Recognition of EspD by a designed minibinder

A methionine sits on a short β-strand of the ESX-1 secretion-associated protein EspD, from Actinomycetota, with a leucine on either side. This strand and the helix nearby form the target site for a 74-residue minibinder. All structures and effects here are computed, not measured, each effect reflecting how a model rates the predicted interface.

Target sequence: MSDLGQQVGDVSVPESTEEFYAREFTVFNPAGSVGVTCNGRGQISALMLEPEALTNDETLAEEIVAIAGLARAKQRMELRLFTLLSAEAQGRNPDPIDRFCRRTQKLPTPEEYQDMESAEFARRYPA

Starting binder: MKRKYYGEAELPLNDEDDLALSFFIEDGNLYLKITDLKNGDSATKFLGPLSEIKSIKIHFDDIENFEFEVEYPR

This is the structural model for those sequences.
Amino acid sequence: MSDLGQQVGDVSVPESTEEFYAREFTVFNPAGSVGVTCNGRGQISALMLEPEALTNDETLAEEIVAIAGLARAKQRMELRLFTLLSAEAQGRNPDPIDRFCRRTQKLPTPEEYQDMESAEFARRYPA
Amino acid sequence: MKRKYYGEAELPLNDEDDLALSFFIEDGNLYLKITDLKNGDSATKFLGPLSEIKSIKIHFDDIENFEFEVEYPR
Repeated sequence: MSDLGQQVGDVSVPESTEEFYAREFTVFNPAGSVGVTCNGRGQISALMLEPEALTNDETLAEEIVAIAGLARAKQRMELRLFTLLSAEAQGRNPDPIDRFCRRTQKLPTPEEYQDMESAEFARRYPA
Repeated sequence: MKRKYYGEAELPLNDEDDLALSFFIEDGNLYLKITDLKNGDSATKFLGPLSEIKSIKIHFDDIENFEFEVEYPR
């Protein structure tokens, strides 16, 4: 029996909307000391801190906001992927759905999300 | 002054609800004030002596009953 059929993100088993809404998407700062989780409904659901994050009192609040923004952007990117995968699983043409995601919902592609994350990290955590 | 503040982070929890988070330290103890910006309700939670905290996790399930997990080193 293949118990690996239960999966997260695997295309072989279509997810329901309710299963997607229950998923969590977390982003950490590069040091791993600030983390924010956004659930599949687009809601910020958790904040995680290590004491290292509390050593700089002038920037902590701005850092939390920035990481939260990335967590929400990550959820929006995952919503785009879920929408397209669900459409393909139903035998639908993905092109008009992709256009709706891009133009109406303004959901980022994986590349666009990665560019956002990299730009934010380069700006806040210069070498 | 005994109290050191870490600023105020305004987090849009969703399209309708925003929170303001304000960490502060008093006498070596870490506190968090959470304010629901929609109605002004707030709560302040004691999180423990900063020197003994390994990590903090805050769950935003309900503005009135936030869950806090504080982990200490072994």

The methionine is target M48, and binder K57 lies against it. Binder I56, I58, F60 and L13 make backbone hydrogen bonds with target L49, L47, S45 and I44, respectively. Binder A9 and L11 rest on the helix, while binder K4 and Y6 meet the loop around target D57. Each mutant is compared with the parent sequence, meaning the best design up to that point.

1. L13→F/I53→M/K54→W is predicted to leave the stability of the complex about unchanged. In its binder loop, F13 keeps leucine's backbone bond and contact with target I44, suggesting room for a larger hydrophobic group. Binder M53 reaches target L54, but binder K4 loses its salt bridge to target D57, so gains and losses may cancel. The mutations are not kept.

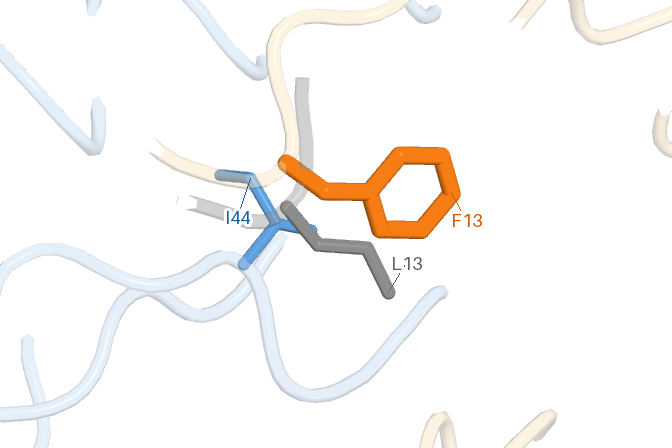
L13→F beside target I44, with the old side chain gray, the new one orange and target residues blue. Dashes in these pictures mark polar contacts in a single prediction; the text goes by what most predictions agree on, which may be fewer bonds.

2. A9→D/L11→G is predicted to destabilize the complex strongly. In the parent sequence, these first-strand residues cover A61, I64 and V65 of the target helix; the mutant cannot be placed reliably. Putting a charge against a nonpolar surface and removing a leucine side chain are both plausible causes.

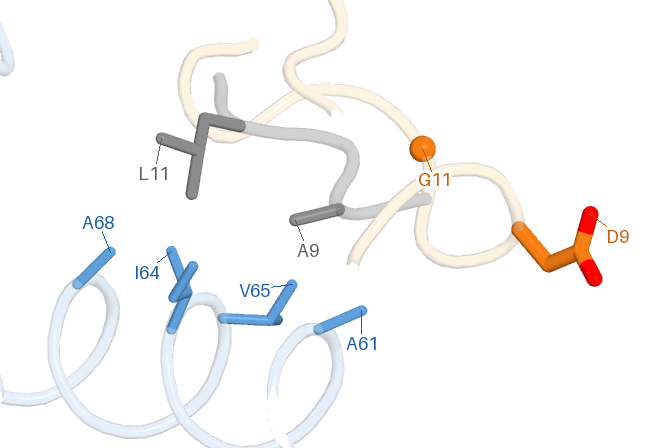
A9→D/L11→G overlaid on the parent pose, with target A61, I64, V65 and A68.

3. For Y6→H/L13→S, the prediction is a large destabilization. Binder Y6 ordinarily hydrogen-bonds to the backbone of target L54 and lies against L54, D57 and L60, while binder L13 covers target I44. Smaller, more polar replacements probably bury these surfaces less well, although the mutant's position is too uncertain to tell.

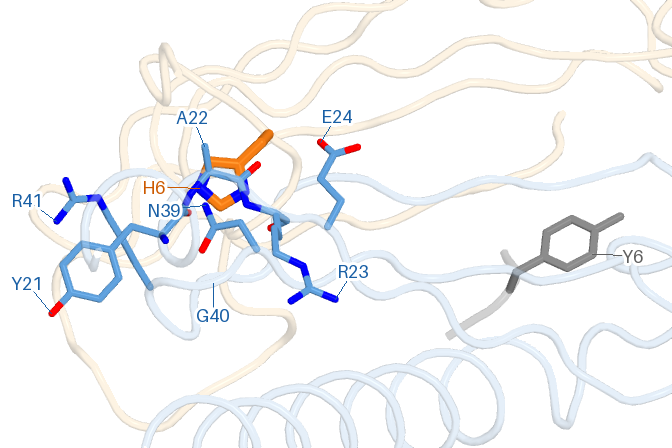
Y6→H overlaid on the parent pose, with target Y21 to E24 and N39 to R41.

4. E8→V/L13→S/I58→S greatly destabilizes the modelled complex. On the binder's pairing strand, S58 retains the backbone bond to target L47 but loses isoleucine's packing. Binder S13 leaves target I44, its backbone bonding to target R72 instead, and binder V8 stays peripheral. Backbone pairing seems to need hydrophobic side chains in support.

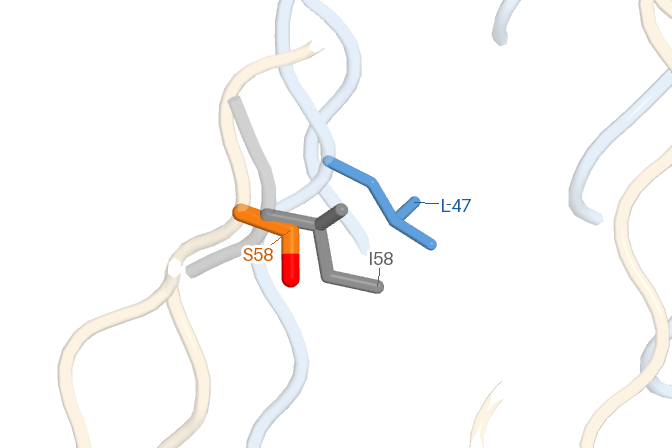
I58→S beside target L47.

5. L21→S/K57→W is also predicted to be strongly destabilizing. Binder L21, on the second strand, only grazes target L47 in the parent sequence, and binder K57 lies along target M48. No dependable arrangement emerges for the mutant. Serine might weaken the binder's own core, or tryptophan might crowd the paired strands.

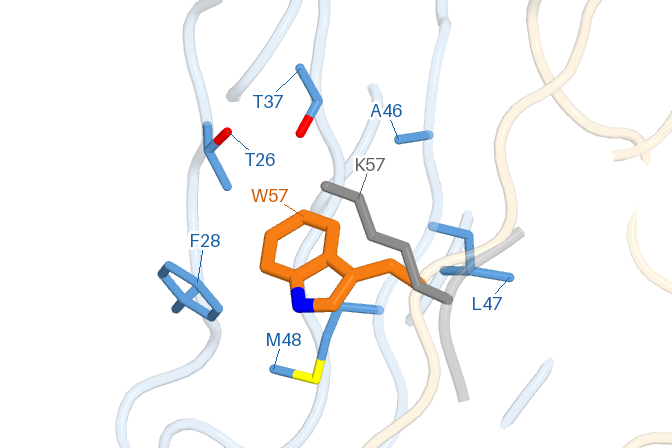
K57→W among target T26, F28, T37, A46, L47 and M48.

6. With G7→V/L13→I/I58→L, predicted stability falls sharply. Binder I13 and L58 preserve the contacts with target I44 and L47. Binder V7 now presses against target D57, L60 and A61, and its loop rearranges: Y5 takes over from Y6 in bonding to target L54, and K4 loses its salt bridge. That shift may be costly, though altered branching at the other positions could also matter.

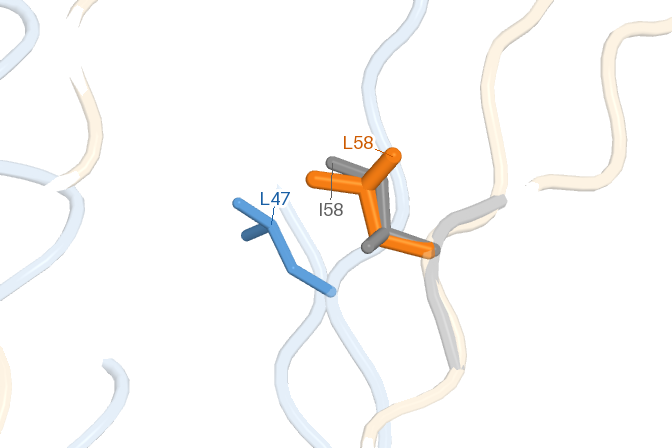
I58→L beside target L47.

7. E10→D/I58→S/F60→M is predicted to destabilize the complex severely, leaving no trustworthy binding geometry. Binder E10 is marginal to the original interface, whereas I58 and F60 both contact target L47, with F60 also covering target I44 to A46. Thinning this hydrophobic cluster is a likely cause. The starting binder remains the parent sequence.

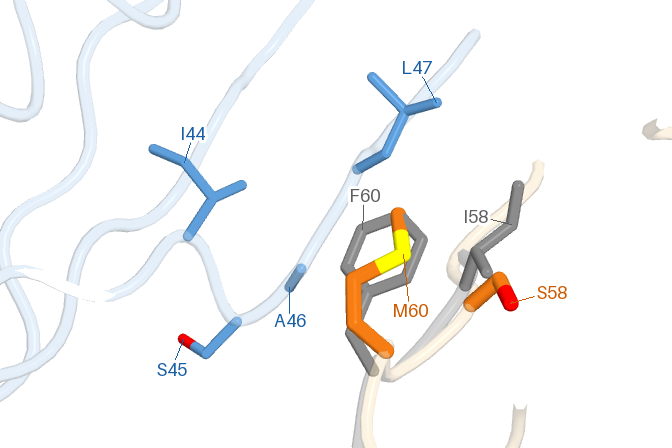
F60→M and I58→S along target I44 to L47.

8. G7→R/S55→L is predicted to stabilize the complex. Where glycine hardly meets the target, binder R7 forms a backbone bond with target D57, lies against A61 and makes a salt bridge with E62. Binder L55 remains at the margin, and the K4 salt bridge disappears. Arginine's long, positive side chain appears to suit the acidic start of the helix, although neither mutation is tested alone. Both are carried forward.

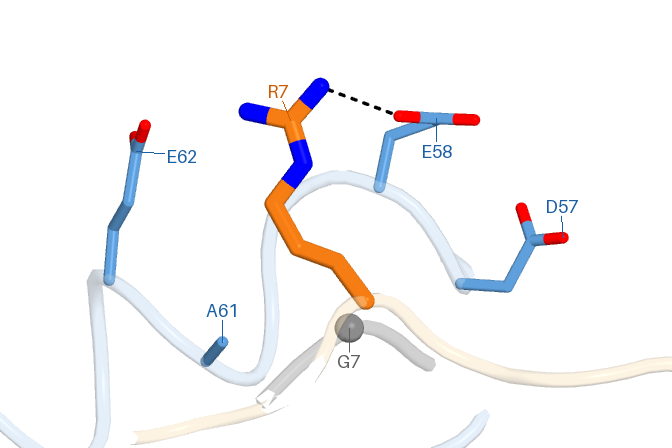
G7→R with target D57, E58, A61 and E62.

9. N14→Y/L30→K strongly destabilizes the predicted complex relative to the new parent sequence. Binder N14 normally meets target Q43 from a loop, and binder L30, on the third strand, brushes target L54. The mutant has no well-defined placement, so contacts offer no explanation; a lysine in nonpolar surroundings is one possibility.

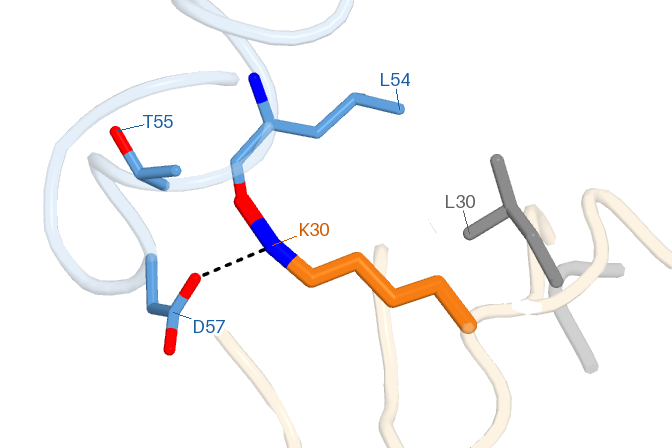
L30→K near target L54, T55 and D57.

10. K54→D/F60→M brings a large predicted destabilization. Binder M60 still meets target I44 to A46 but no longer reaches L47, suggesting that a flexible chain fills this space less well than the phenyl ring. Binder D54 puts a negative charge near target E50, and the backbone bond from binder R7 to target D57 is also lost.

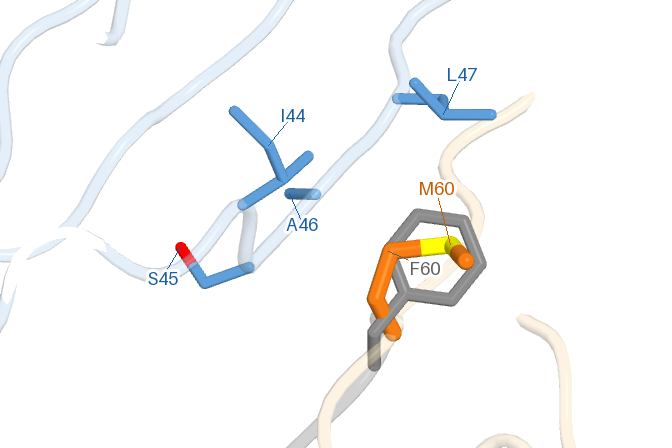
F60→M along target I44 to L47.

11. E10→Q/P12→R neither stabilizes nor destabilizes the modelled complex appreciably. On the binder's first strand, Q10 skims target V65 as glutamate does. The backbone of binder R12 gains a hydrogen bond to target R72, while binder D15 loses its salt bridge to that residue, perhaps an even exchange. The parent sequence stands.

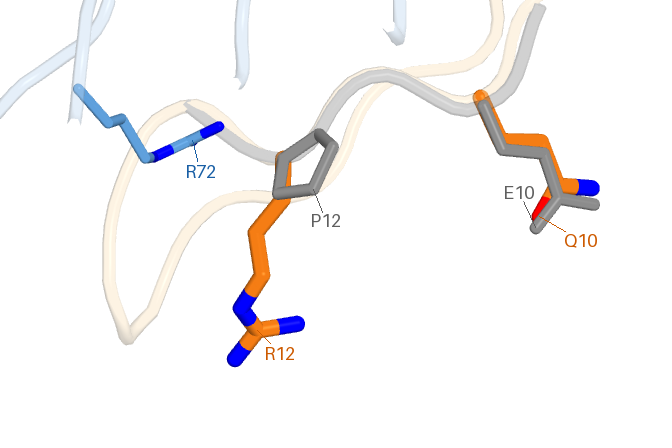
P12→R and E10→Q with target R72.

12. E10→L/F23→D/I56→V is expected to destabilize the complex greatly. From the binder's second strand, F23 spans target L49 and L60; aspartate makes no lasting contact and seems ill suited to these leucines. Binder V56 keeps its backbone bond to target L49, and binder L10 is disengaged. Binder Y6 also loses its hold on target L54.

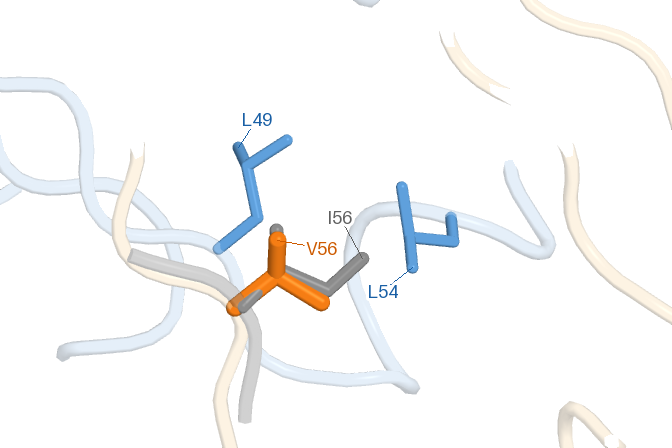
I56→V with target L49 and L54.

13. For K4→L/Y6→A/E10→K, strong destabilization is predicted. Binder L4 and A6 both fall out of contact, giving up the tyrosine's hydrogen bond and the packing around target L54, N56, D57 and L60. Binder R7 loses its backbone bond too, while K10 stays peripheral. The aromatic ring may help position this whole binder loop.

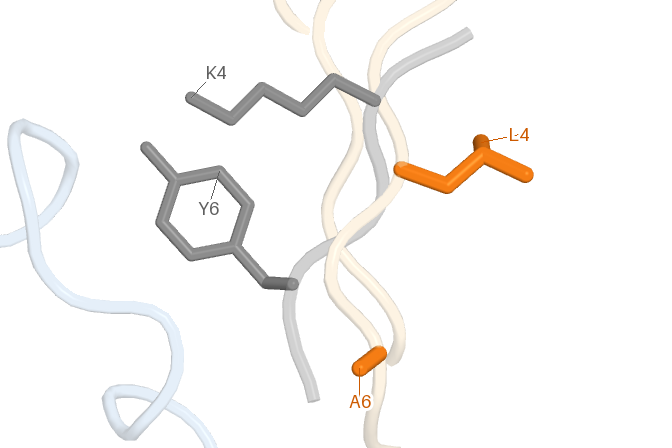
Y6→A and K4→L, with the parent binder overlaid on the mutant pose.

14. L19→V/K57→T/R74→Q is predicted to stabilize the complex. Binder T57 lies against target M48 as lysine does, and binder positions 19 and 74 have no persistent target contact before or after. The contacts therefore do not explain the gain, though β-branched threonine and valine generally favor strands. All three mutations join the parent sequence.

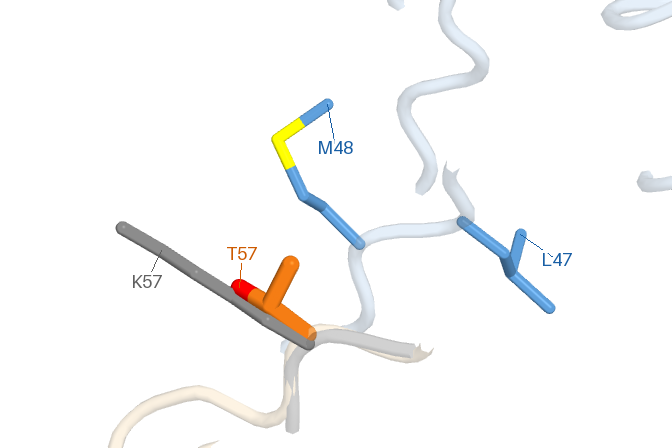
K57→T beside target L47 and M48.

15. Y6→L/E16→D/L50→F destabilizes the computed complex. Binder L6 retains only the packing against target L54 and has no hydroxyl to offer its backbone. Neighboring R7 shifts from target D57 and A61 toward L54 and T55. New contacts from binder F50 to target P51 and T55 apparently fail to compensate, and binder D16 stays off the interface.

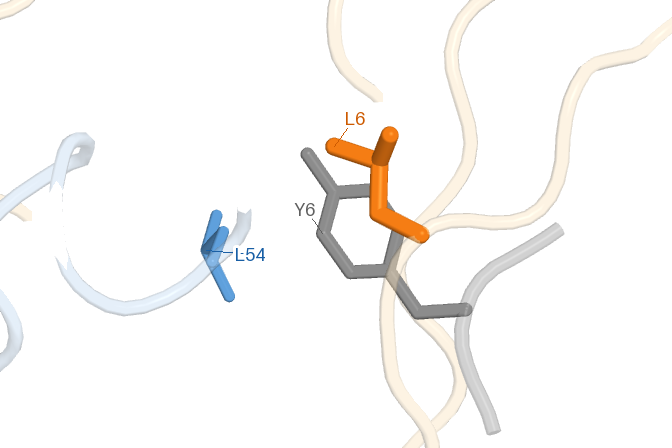
Y6→L near target L54, with the parent binder overlaid on the mutant pose.

16. L11→D/I56→L/H59→Y is predicted to be highly destabilizing, and the mutant's placement is uncertain. In the parent sequence, binder L11 covers target I64, binder I56 pairs with target L49, and binder H59 lies at the fringe. Aspartate against the nonpolar helix face is a reasonable suspect, but the pairing-strand changes cannot be excluded.

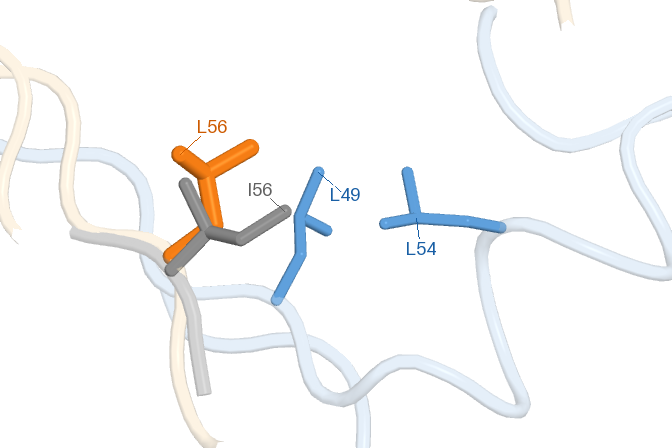
I56→L with target L49 and L54.

17. With Y6→L/F60→W, the modelled complex is greatly destabilized. Binder W60 keeps the backbone bond to target S45 but loses contact with I44. Binder L6 touches target L54 and D57 without tyrosine's hydrogen bond, and binder R7 again loses its backbone bond. Shape and polar groups seem to matter here alongside hydrophobicity.

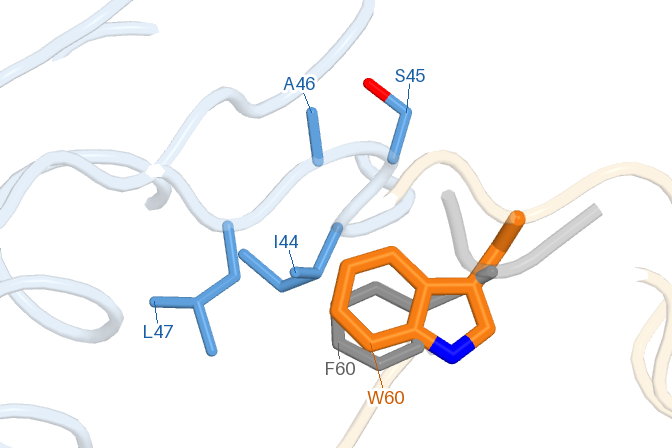
F60→W along target I44 to L47.

18. L21→I/L55→Y/T57→Y is predicted to destabilize the complex strongly. Binder Y55 now lies against target M48 and E50, binder Y57 covers target A46 as well as M48, and binder I21 remains marginal. These contacts do not explain the loss, and they show that a broader interface need not bring greater predicted stability.

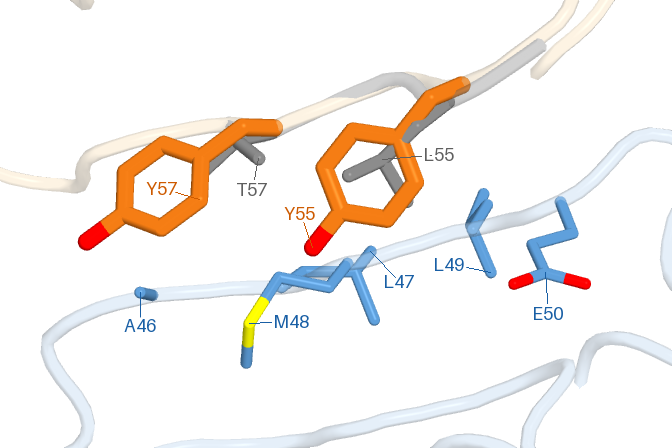
L55→Y and T57→Y along target A46 to E50.

19. Y5→F/L50→P/I56→V gives a large predicted destabilization. Binder F5 loses a faint contact with target D57, which binder K4 also leaves. Binder P50 still grazes target L54, and binder V56 still pairs with target L49. Such small changes explain little; proline may constrain its loop, or valine may underfill the space left by isoleucine.

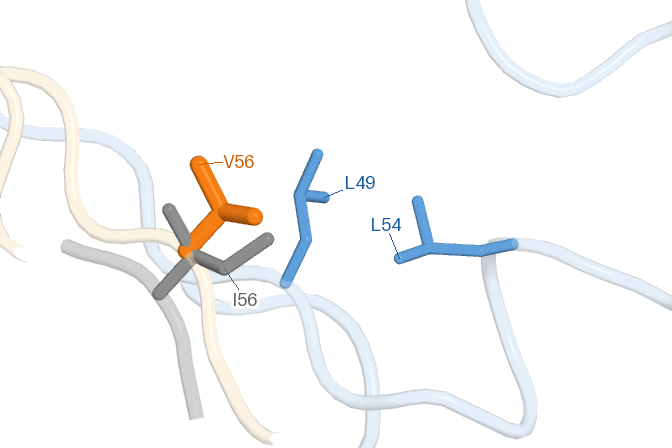
I56→V beside target L49 and L54.

The best design is mutant 14, which carries G7→R/L19→V/S55→L/K57→T/R74→Q and is predicted to form a far more stable complex than the starting binder.

Final binder: MKRKYYREAELPLNDEDDVALSFFIEDGNLYLKITDLKNGDSATKFLGPLSEIKLITIHFDDIENFEFEVEYPQ

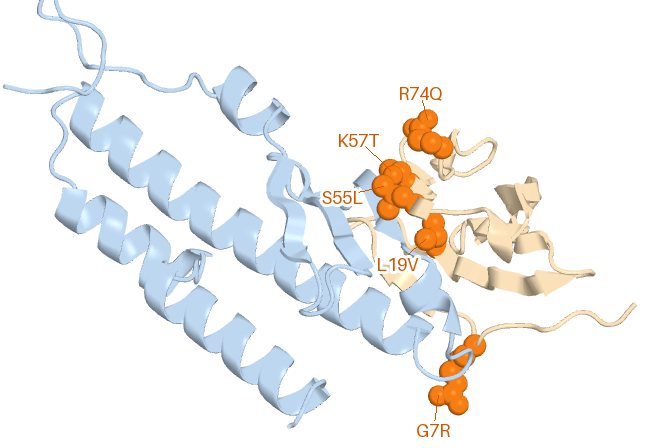
The final complex, with the target pale blue, the binder pale orange and side chains that differ from the start as orange spheres.

The predictions favor a binder that pairs its backbone with target I44 to L49 and supports that pairing with fitted hydrophobic side chains: I56, I58 and F60, with F23 nearby and leucine or possibly phenylalanine at position 13. Threonine at binder position 57 is compatible with target M48. Along the target helix and the loop before it, they favor nonpolar A9 and L11 in the binder, Y6 for both packing and hydrogen bonding, and R7 facing target E58 and E62.

Because mutations come in groups, each preference is an inference. With that caution, the predictions argue against charges at binder positions 9, 11, 23 and 30, serine at 13 or 58, bulky aromatics at 57, and even conservative replacement of Y6, I56, I58 or F60.